Engineer: The target is bacterial hypoxanthine phosphoribosyltransferase: MPELIPVLNKNDINNMVSRVAREISSDYQDHELILIGILKGAFVFLSDLMRHLSIPVKLDFIRVCSYGSGVSSSGNIRLVKEIEMDVNNKDVLLVEDIVDTGLTLSYLIDYLRTFNPKTVKICALIDKHERRNENIKIDYACHKTTEGFLVGYGLDYNENYRNLAGIYHLKL

The starting minibinder is: NLEEESKRNAKALKEILKAFRSGKLSDEEYRDFFQEFLEIYRKLIRGGAENFTEEMKADIEELLELIRAYKRRKQ

Here is the predicted structure of the unmutated complex.
């Protein structure tokens, strides 16, 4: 039986999301902000984050997948769902559930830059920096951790556990 | 090797550019050509600039403009 070891409960998550939302709202006051969620894991975090923001926002999504061994710098990342909104000269905030190596975010930042946004910044639920390959800045992070396989609050293992209210270490 | 890769990238850029200039890409064709372009573009901006001729850089700049125009038309 897999073991679920509590890391962050529902109240912990709400407090962290509320804090980050206030920071974002302050920084983007009087700006047009486009939130771009990276599917699928980030949808729960994005939903709560958006509802805590005190500024107007617009929403879009991107989804990627991996092919092959990933020996190149791109990790063989392929776009499955592209942005639909025009981001030309707009402030963009990418919203991700976990950032570990940074390969996906590095790819998506470059992808978005082809559309000439004004700014592109990163908001992560979890900054898991122990395995970071890429030189990317995480502008907003709810929680920083060094290790652990995490599930819950949208995070999955084989599509399971996404619906848990808290975040847990999964021990197999 | 680097010289053979540069020649492949130059040829690929010309093919992609021709496709975008046509103005007649299906959504699937656009995605495939854009993905191929993005792989080359990332090599340039991620520290590979010395392996790109001025002609390749100019082709990339034109492609960026055509991609942006294509995206606007699909709105």
């Amino acid at each position: 039986m897999p073991e679920l070891i509590p890391v962050l409960n529902k109240n912990d998550i709400n407090n962290m999301v509320s804090r980050v939302a206030r920071e974002i709202s302050s920084d983007y006051q009087d700006h047009e902000l486009i939130l771009i969620g990276i599917l699928k894991g980030a949808f729960v975090f994005l939903s709560d984050l958006m509802r805590h923001l005190s500024i107007p926002v617009k929403l879009d999504f991107i989804r990627v997948c991996s092919y092959g061994s990933g020996v190149s710098s791109s990790g063989n990342i392929r776009l499955v769902k592209e942005i639909e909104m025009d981001v030309n000269n707009k402030d963009v905030l990418l919203v991700e559930d976990i950032v570990d190596t940074g390969l996906t975010l590095s790819y998506l930042i470059d992808y978005l830059r082809t559309f000439n946004p004004k700014t592109v910044k990163i908001c992560a639920l979890i900054d898991k920096h122990e395995r970071r390959n890429e030189n990317i800045k995480i502008d907003y992070a709810c929680h920083k951790t060094t290790e652990g396989f995490l599930v819950g609050y949208g995070l999955d293992y084989n599509e399971n556990y996404r619906n848990l209210a808290g975040i847990y270490h999964l021990k197999l | 090797n680097l010289e053979e890769e540069s020649k492949r990238n130059a040829k690929a850029l010309k093919e992609i550019l021709k496709a975008f200039r046509s103005g007649k890409l299906s959504d699937e064709e656009y995605r495939d050509f854009f993905q191929e372009f993005l792989e080359i573009y990332r090599k340039l901006i991620r520290g590979g600039a010395e392996n790109f001729t001025e002609e390749m850089k100019a082709d990339i700049e034109e492609l960026l403009e055509l991609i942006r125009a294509y995206k606007r038309r699909k709105q």

Analyst: All structures and binding outcomes here are predictions, with no measurements behind them.

Engineer: What happens with binder Phe37 to Val in helix 2 and Arg46 to Pro in the following loop?

Analyst: Phe37 grazes target Thr114, while Arg46 hydrogen-bonds to target Ser106 and forms a salt bridge with Asp110. Predicted binding is far weaker. No reliable pose emerges, possibly because proline cannot replace those polar links.

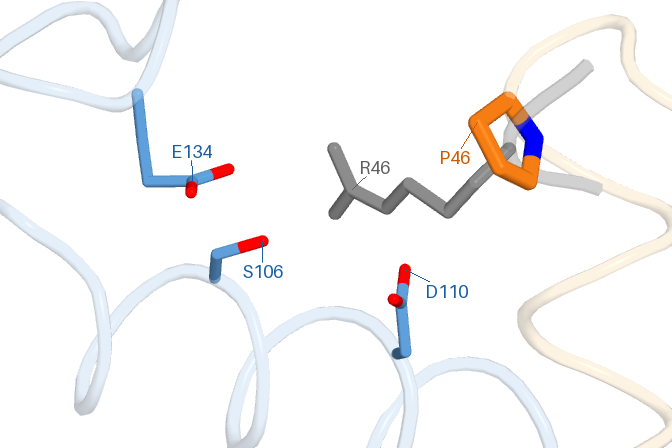
Binder Arg46 to Pro, with the old side chain gray, the new one orange, and target Ser106, Asp110 and Glu134 blue. The close-ups each come from a single predicted structure, whose polar contacts are dashed; some don't hold up in repeat predictions, and the text doesn't count them.

Engineer: And Tyr30 to Arg in helix 2, with Phe37 to Lys and Arg46 to Ser?

Analyst: Tyr30 brushes target Glu82 and Phe115. Predicted affinity decreases sharply, and the binder's placement is uncertain. Serine may be too short to reach target Asp110, though losing two aromatic rings could also destabilize the binder.

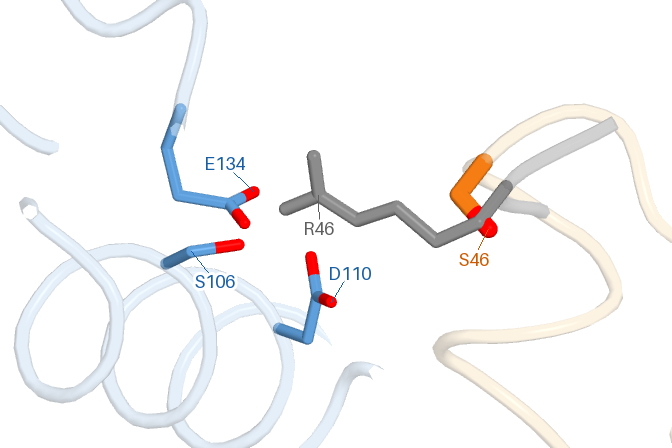
Arg46 to Ser, overlaid on the parent's pose, near target Ser106, Asp110 and Glu134.

Engineer: What about Tyr30 to Lys, Arg31 to Met and Phe34 to Tyr, all in helix 2?

Analyst: Arg31 skims target Glu82, and Phe34 rests against target Tyr111, Thr114 and Phe115. The mutant has much weaker predicted binding and no dependable pose. That largely nonpolar patch may not accommodate an added hydroxyl.

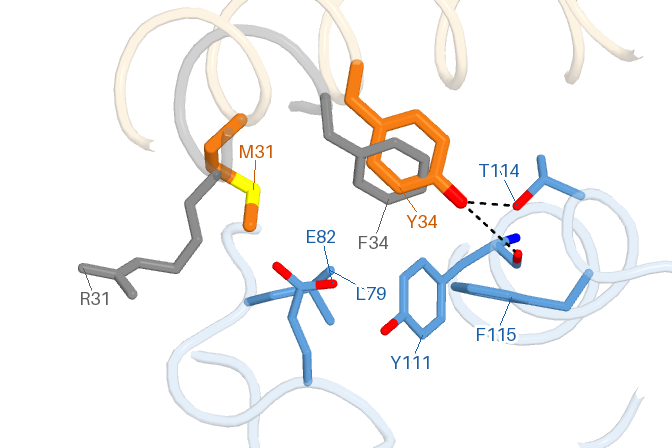
Phe34 to Tyr and Arg31 to Met, near target Glu82, Tyr111 and Phe115.

Engineer: Glu39 to Gln and Tyr41 to Trp in helix 2, with Leu64 to Tyr in helix 3?

Analyst: Glu39 lightly touches target Ser74 and Tyr107; the other two lean on target Thr114. Predicted affinity decreases greatly. The complex cannot be modelled confidently, so crowding by the larger rings is only a guess.

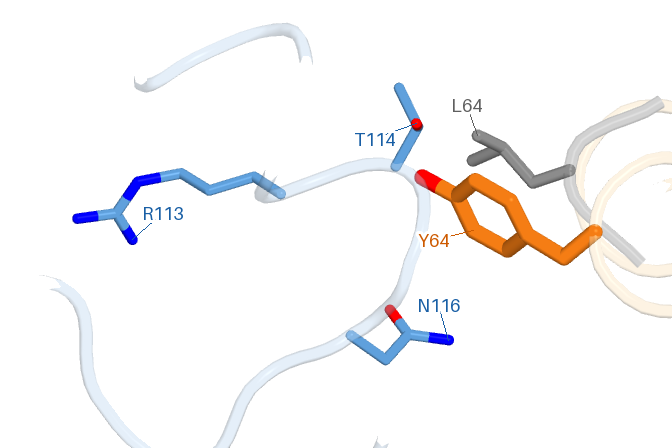
Leu64 to Tyr, beside target Arg113, Thr114 and Asn116.

Engineer: How do Gln35 to Asn and Leu38 to Phe fare in helix 2?

Analyst: Gln35 touches target Arg78 and hydrogen-bonds to Tyr107 and the Ile77 backbone. Leu38 sits against target Tyr107 and Tyr111. Predicted binding is about the same, so the parent stays. Asn35 bonds to the target's Leu79 backbone and Phe38 also reaches Asp110, but binder Phe34 and Tyr41 lose some packing, perhaps cancelling any gain.

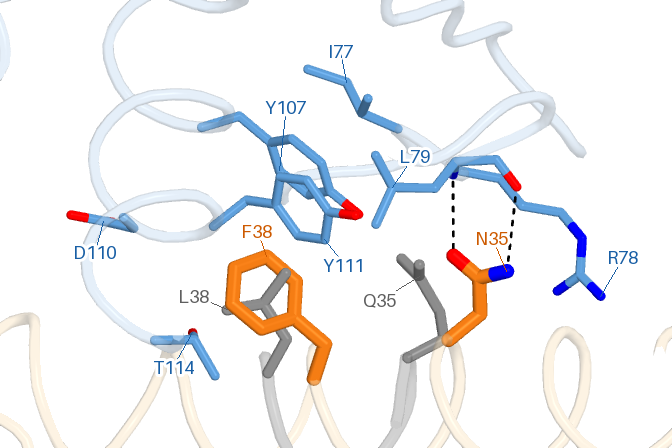
Leu38 to Phe and Gln35 to Asn, near target Arg78, Leu79, Tyr107 and Tyr111.

Engineer: And Ile67 to Val with Arg68 to Asn, in helix 3?

Analyst: Ile67 meets target Phe115; Arg68 bonds to the target's Thr114 backbone and touches Asn116. Predicted binding becomes far weaker. Of those contacts only Asn116 is lost, but binder Phe34 and Arg46 also lose contacts, suggesting that the shorter side chains seat the binder less well.

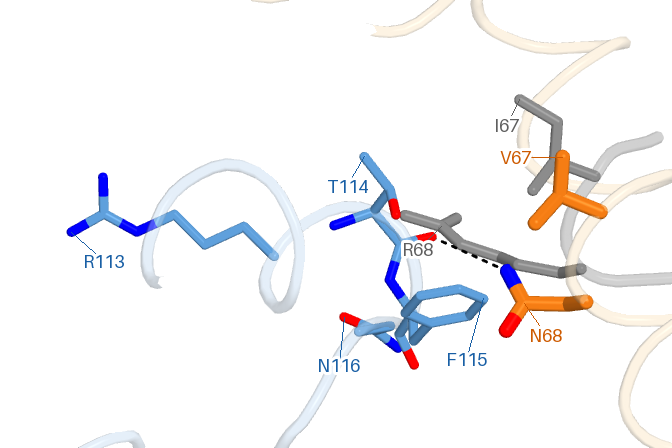
Arg68 to Asn and Ile67 to Val, beside target Thr114, Phe115 and Asn116.

Engineer: Leu38 to Met and Arg42 to Trp in helix 2, plus Gln75 to Leu at the tail?

Analyst: Arg42 bonds to target Ser106, lies along Tyr107 and pairs with the charge of Asp110. Gln75 bonds to the target's Glu84 backbone. There is a large decrease in predicted affinity. Met38 keeps leucine's partners, and Trp42 packs broadly and hydrogen-bonds to Asp110. That probably cannot repay the lost salt bridge and tail hydrogen bond.

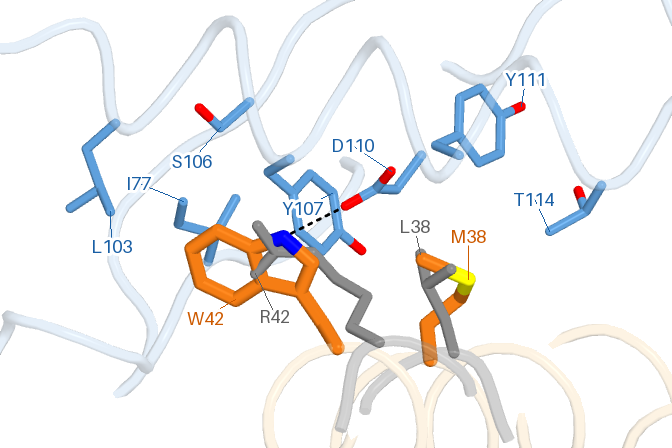
Arg42 to Trp and Leu38 to Met, near target Ile77, Leu103, Tyr107 and Asp110.

Engineer: What of Arg42 to Tyr, Lys71 to Trp and Gln75 to Arg?

Analyst: Lys71, in helix 3, bonds to the target's Ile83 backbone and touches Phe115. Predicted binding is much weaker, with no trustworthy pose. Replacing positive side chains with rings may suit this acidic surface poorly.

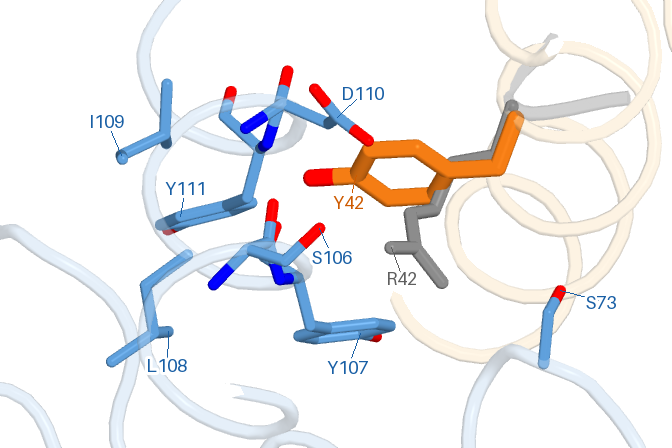
Arg42 to Tyr, overlaid on the parent's pose, near target Ser106, Tyr107 and Asp110.

Engineer: Gln35 to Asn, now with Leu63 to Ile and Tyr70 to Arg in helix 3?

Analyst: Neither Leu63 nor Tyr70 steadily contacts the target. Predicted affinity increases, and this mutant becomes the parent. Asn35 bonds to the target's Leu79 backbone and Tyr107, while binder Arg31 gains packing against target Val80 and Glu82. Ile63 and Arg70 make no lasting contact, yet may help indirectly, since the earlier Asn35 mutant brought no gain.

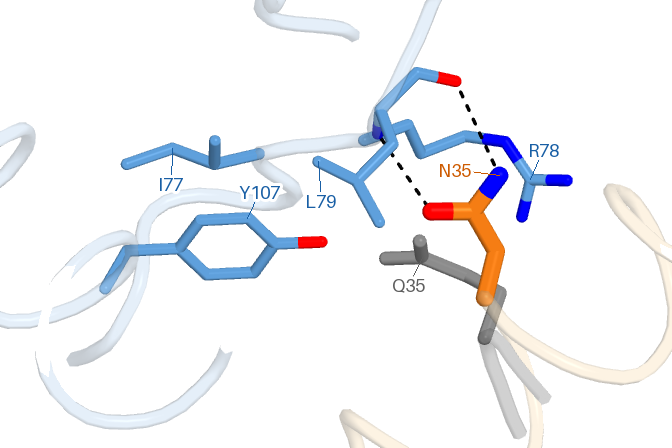
Gln35 to Asn, among target Ile77, Arg78, Leu79 and Tyr107.

Engineer: On that parent, Leu38 to Phe and Arg46 to His?

Analyst: Leu38 still meets target Tyr107 and Tyr111, and Arg46 holds target Ser106 and Asp110. Predicted binding is stronger, so both changes carry forward. Phe38 spans both tyrosines, Asp110 and Thr114, and His46 hydrogen-bonds to Asp110. Binder Lys71 gains a salt bridge with target Glu82. Broader packing with a preserved polar link plausibly explains the gain.

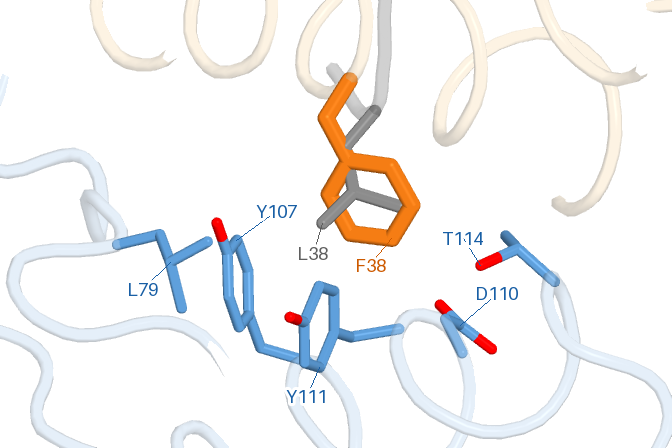
Leu38 to Phe, near target Tyr107, Asp110, Tyr111 and Thr114.

Engineer: How about Glu39 to Lys, Arg68 to Tyr and Lys71 to Arg?

Analyst: Their target partners include Asn76, the Thr114 backbone and Glu82, respectively. Predicted affinity decreases steeply. All those polar links disappear, and Arg71's bonds to the target backbone at Ile83 and Met85 apparently cannot compensate.

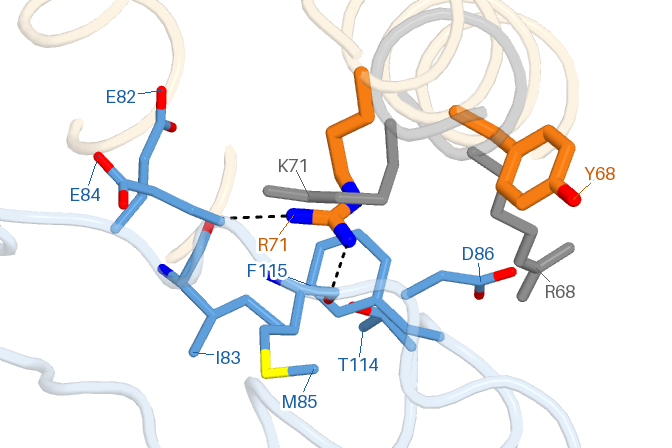
Lys71 to Arg and Arg68 to Tyr, near target Glu82, Ile83, Met85 and Thr114.

Engineer: Arg31 to Ser, Asn35 to Pro and Arg68 to Tyr?

Analyst: Arg31 and Asn35 hold the target strand from Arg78 to Val80, and Arg68 holds the Thr114 backbone. Predicted binding is far weaker. The pose shifts, Ser31 and Pro35 largely let go, and Tyr68 meets target Asn88 instead. Proline cannot donate asparagine's hydrogen bond and may distort the helix here.

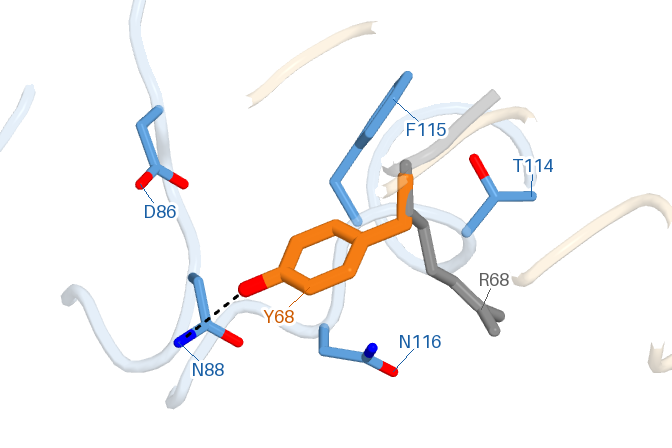
Arg68 to Tyr, near target Asn88, Thr114 and Phe115.

Engineer: And His46 to Phe, with Leu64 to Met and Arg72 to Val in helix 3?

Analyst: His46 bonds to target Asp110, Leu64 rests on Thr114, and Arg72 grazes Asp86. Predicted affinity decreases greatly. Met64 keeps its contact, but Phe46 and Val72 disengage, and binder Lys71 loses its salt bridge. Phenylalanine's inability to hydrogen-bond to Asp110 may contribute.

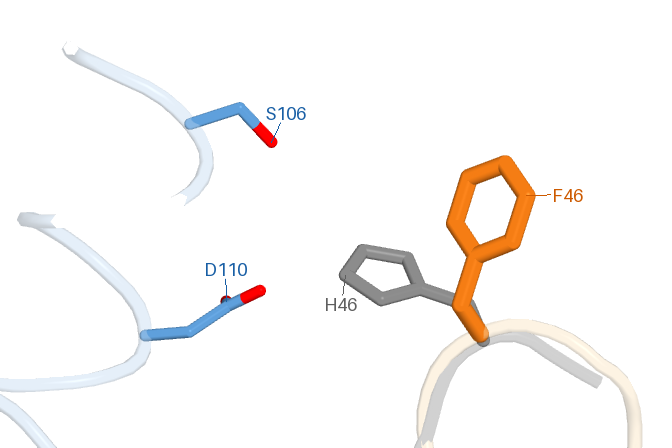
His46 to Phe, beside target Ser106 and Asp110.

Engineer: What about Phe38 to His, Glu39 to Leu and Lys71 to Tyr?

Analyst: Phe38 covers the target helix from Tyr107 to Thr114, while Glu39 and Lys71 engage target Asn76 and Glu82. Much weaker binding is predicted. Tyr71 finds backbone bonds at target Met85 and Val87, but the salt bridge goes, and binder positions 38, 41 and 64 all leave Thr114. Those losses likely outweigh the new bonds.

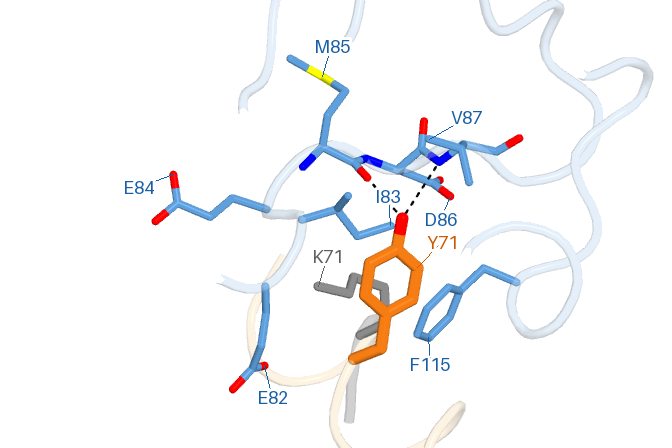
Lys71 to Tyr, near target Glu82, Met85, Val87 and Phe115.

Engineer: Arg31 to Leu, Asp32 to Glu and Glu39 to Pro, in helix 2?

Analyst: Arg31 touches target Val80, Asp32 forms a salt bridge with Arg78, and Glu39 bonds to Asn76. Predicted affinity increases, making this the parent. Leu31 settles against target Leu79, while Glu32 and Pro39 have no steady partners. Binder His46 adds packing against target Asp110, and binder Gln75 bonds to the Glu84 backbone. These gains may outweigh the lost links and binder Asp27's approach to the like-charged target Glu82.

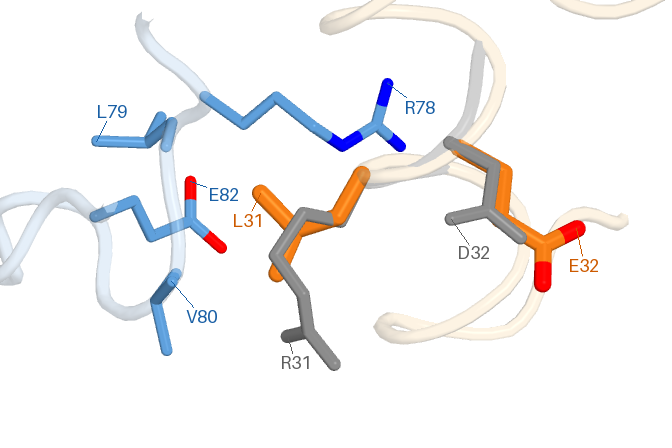
Arg31 to Leu and Asp32 to Glu, near target Arg78, Leu79, Val80 and Glu82.

Engineer: And Asn35 to Gln, Leu44 to Tyr and Gln75 to Arg?

Analyst: Asn35 holds target Arg78 and Leu79, Leu44 in helix 2 has no steady partner, and Gln75 bonds to the target backbone at Glu84 and Asp86. Predicted binding is far weaker. Gln35 keeps the Leu79 backbone bond, but Arg75 detaches, and binder Arg70 and Lys71 lose salt bridges to target Glu82. Loosening at that end is a likely cause.

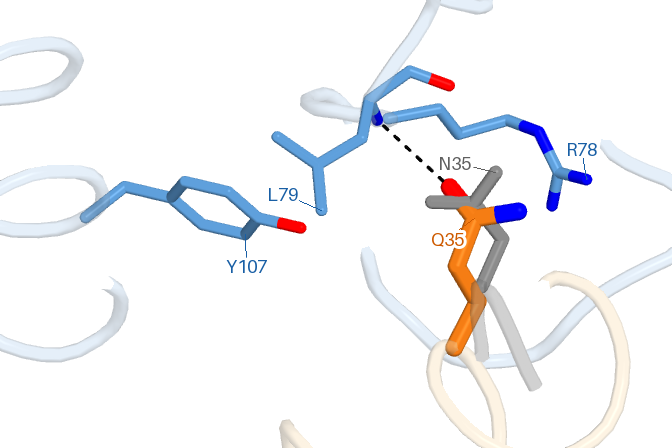
Asn35 to Gln, beside target Arg78, Leu79 and Tyr107.

Engineer: Which design is best overall?

Analyst: The one carrying Leu31, Glu32, Asn35, Phe38, Pro39, His46, Ile63 and Arg70, with far stronger predicted binding than the start: NLEEESKRNAKALKEILKAFRSGKLSDEEYLEFFNEFFPIYRKLIHGGAENFTEEMKADIEEILELIRARKRRKQ

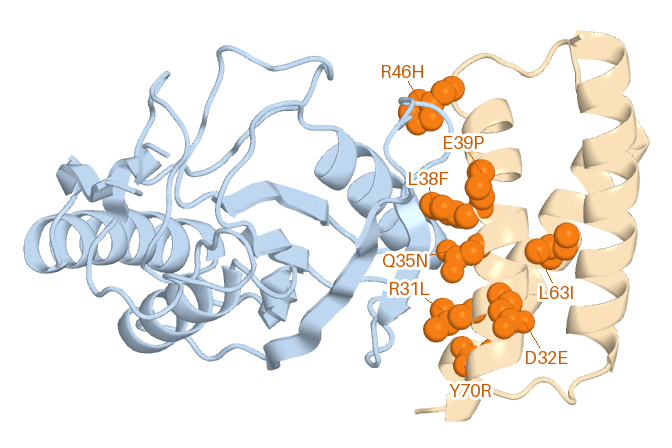
The final complex, with the target pale blue, the binder pale orange and changed side chains as orange spheres.

Engineer: What does this target want from a binder?

Analyst: The predictions favor nonpolar Leu31, Phe34, Phe38 and Ile67 over the target patch of Leu79, Tyr107, Tyr111 and Phe115. Around it, they favor Arg42 and a hydrogen-bonding residue at 46 for target Asp110, and positive Arg70 and Lys71 for target Glu82. Binder Asn35, Arg68 and Gln75 supply hydrogen bonds to the target backbone.

They disfavor mutants with aromatic rings at binder positions 42, 68 or 71, more polar rings at 34 or 38, proline at 35, or Pro, Ser or Phe at 46. Every mutant combines changes, so each single-position preference remains an inference.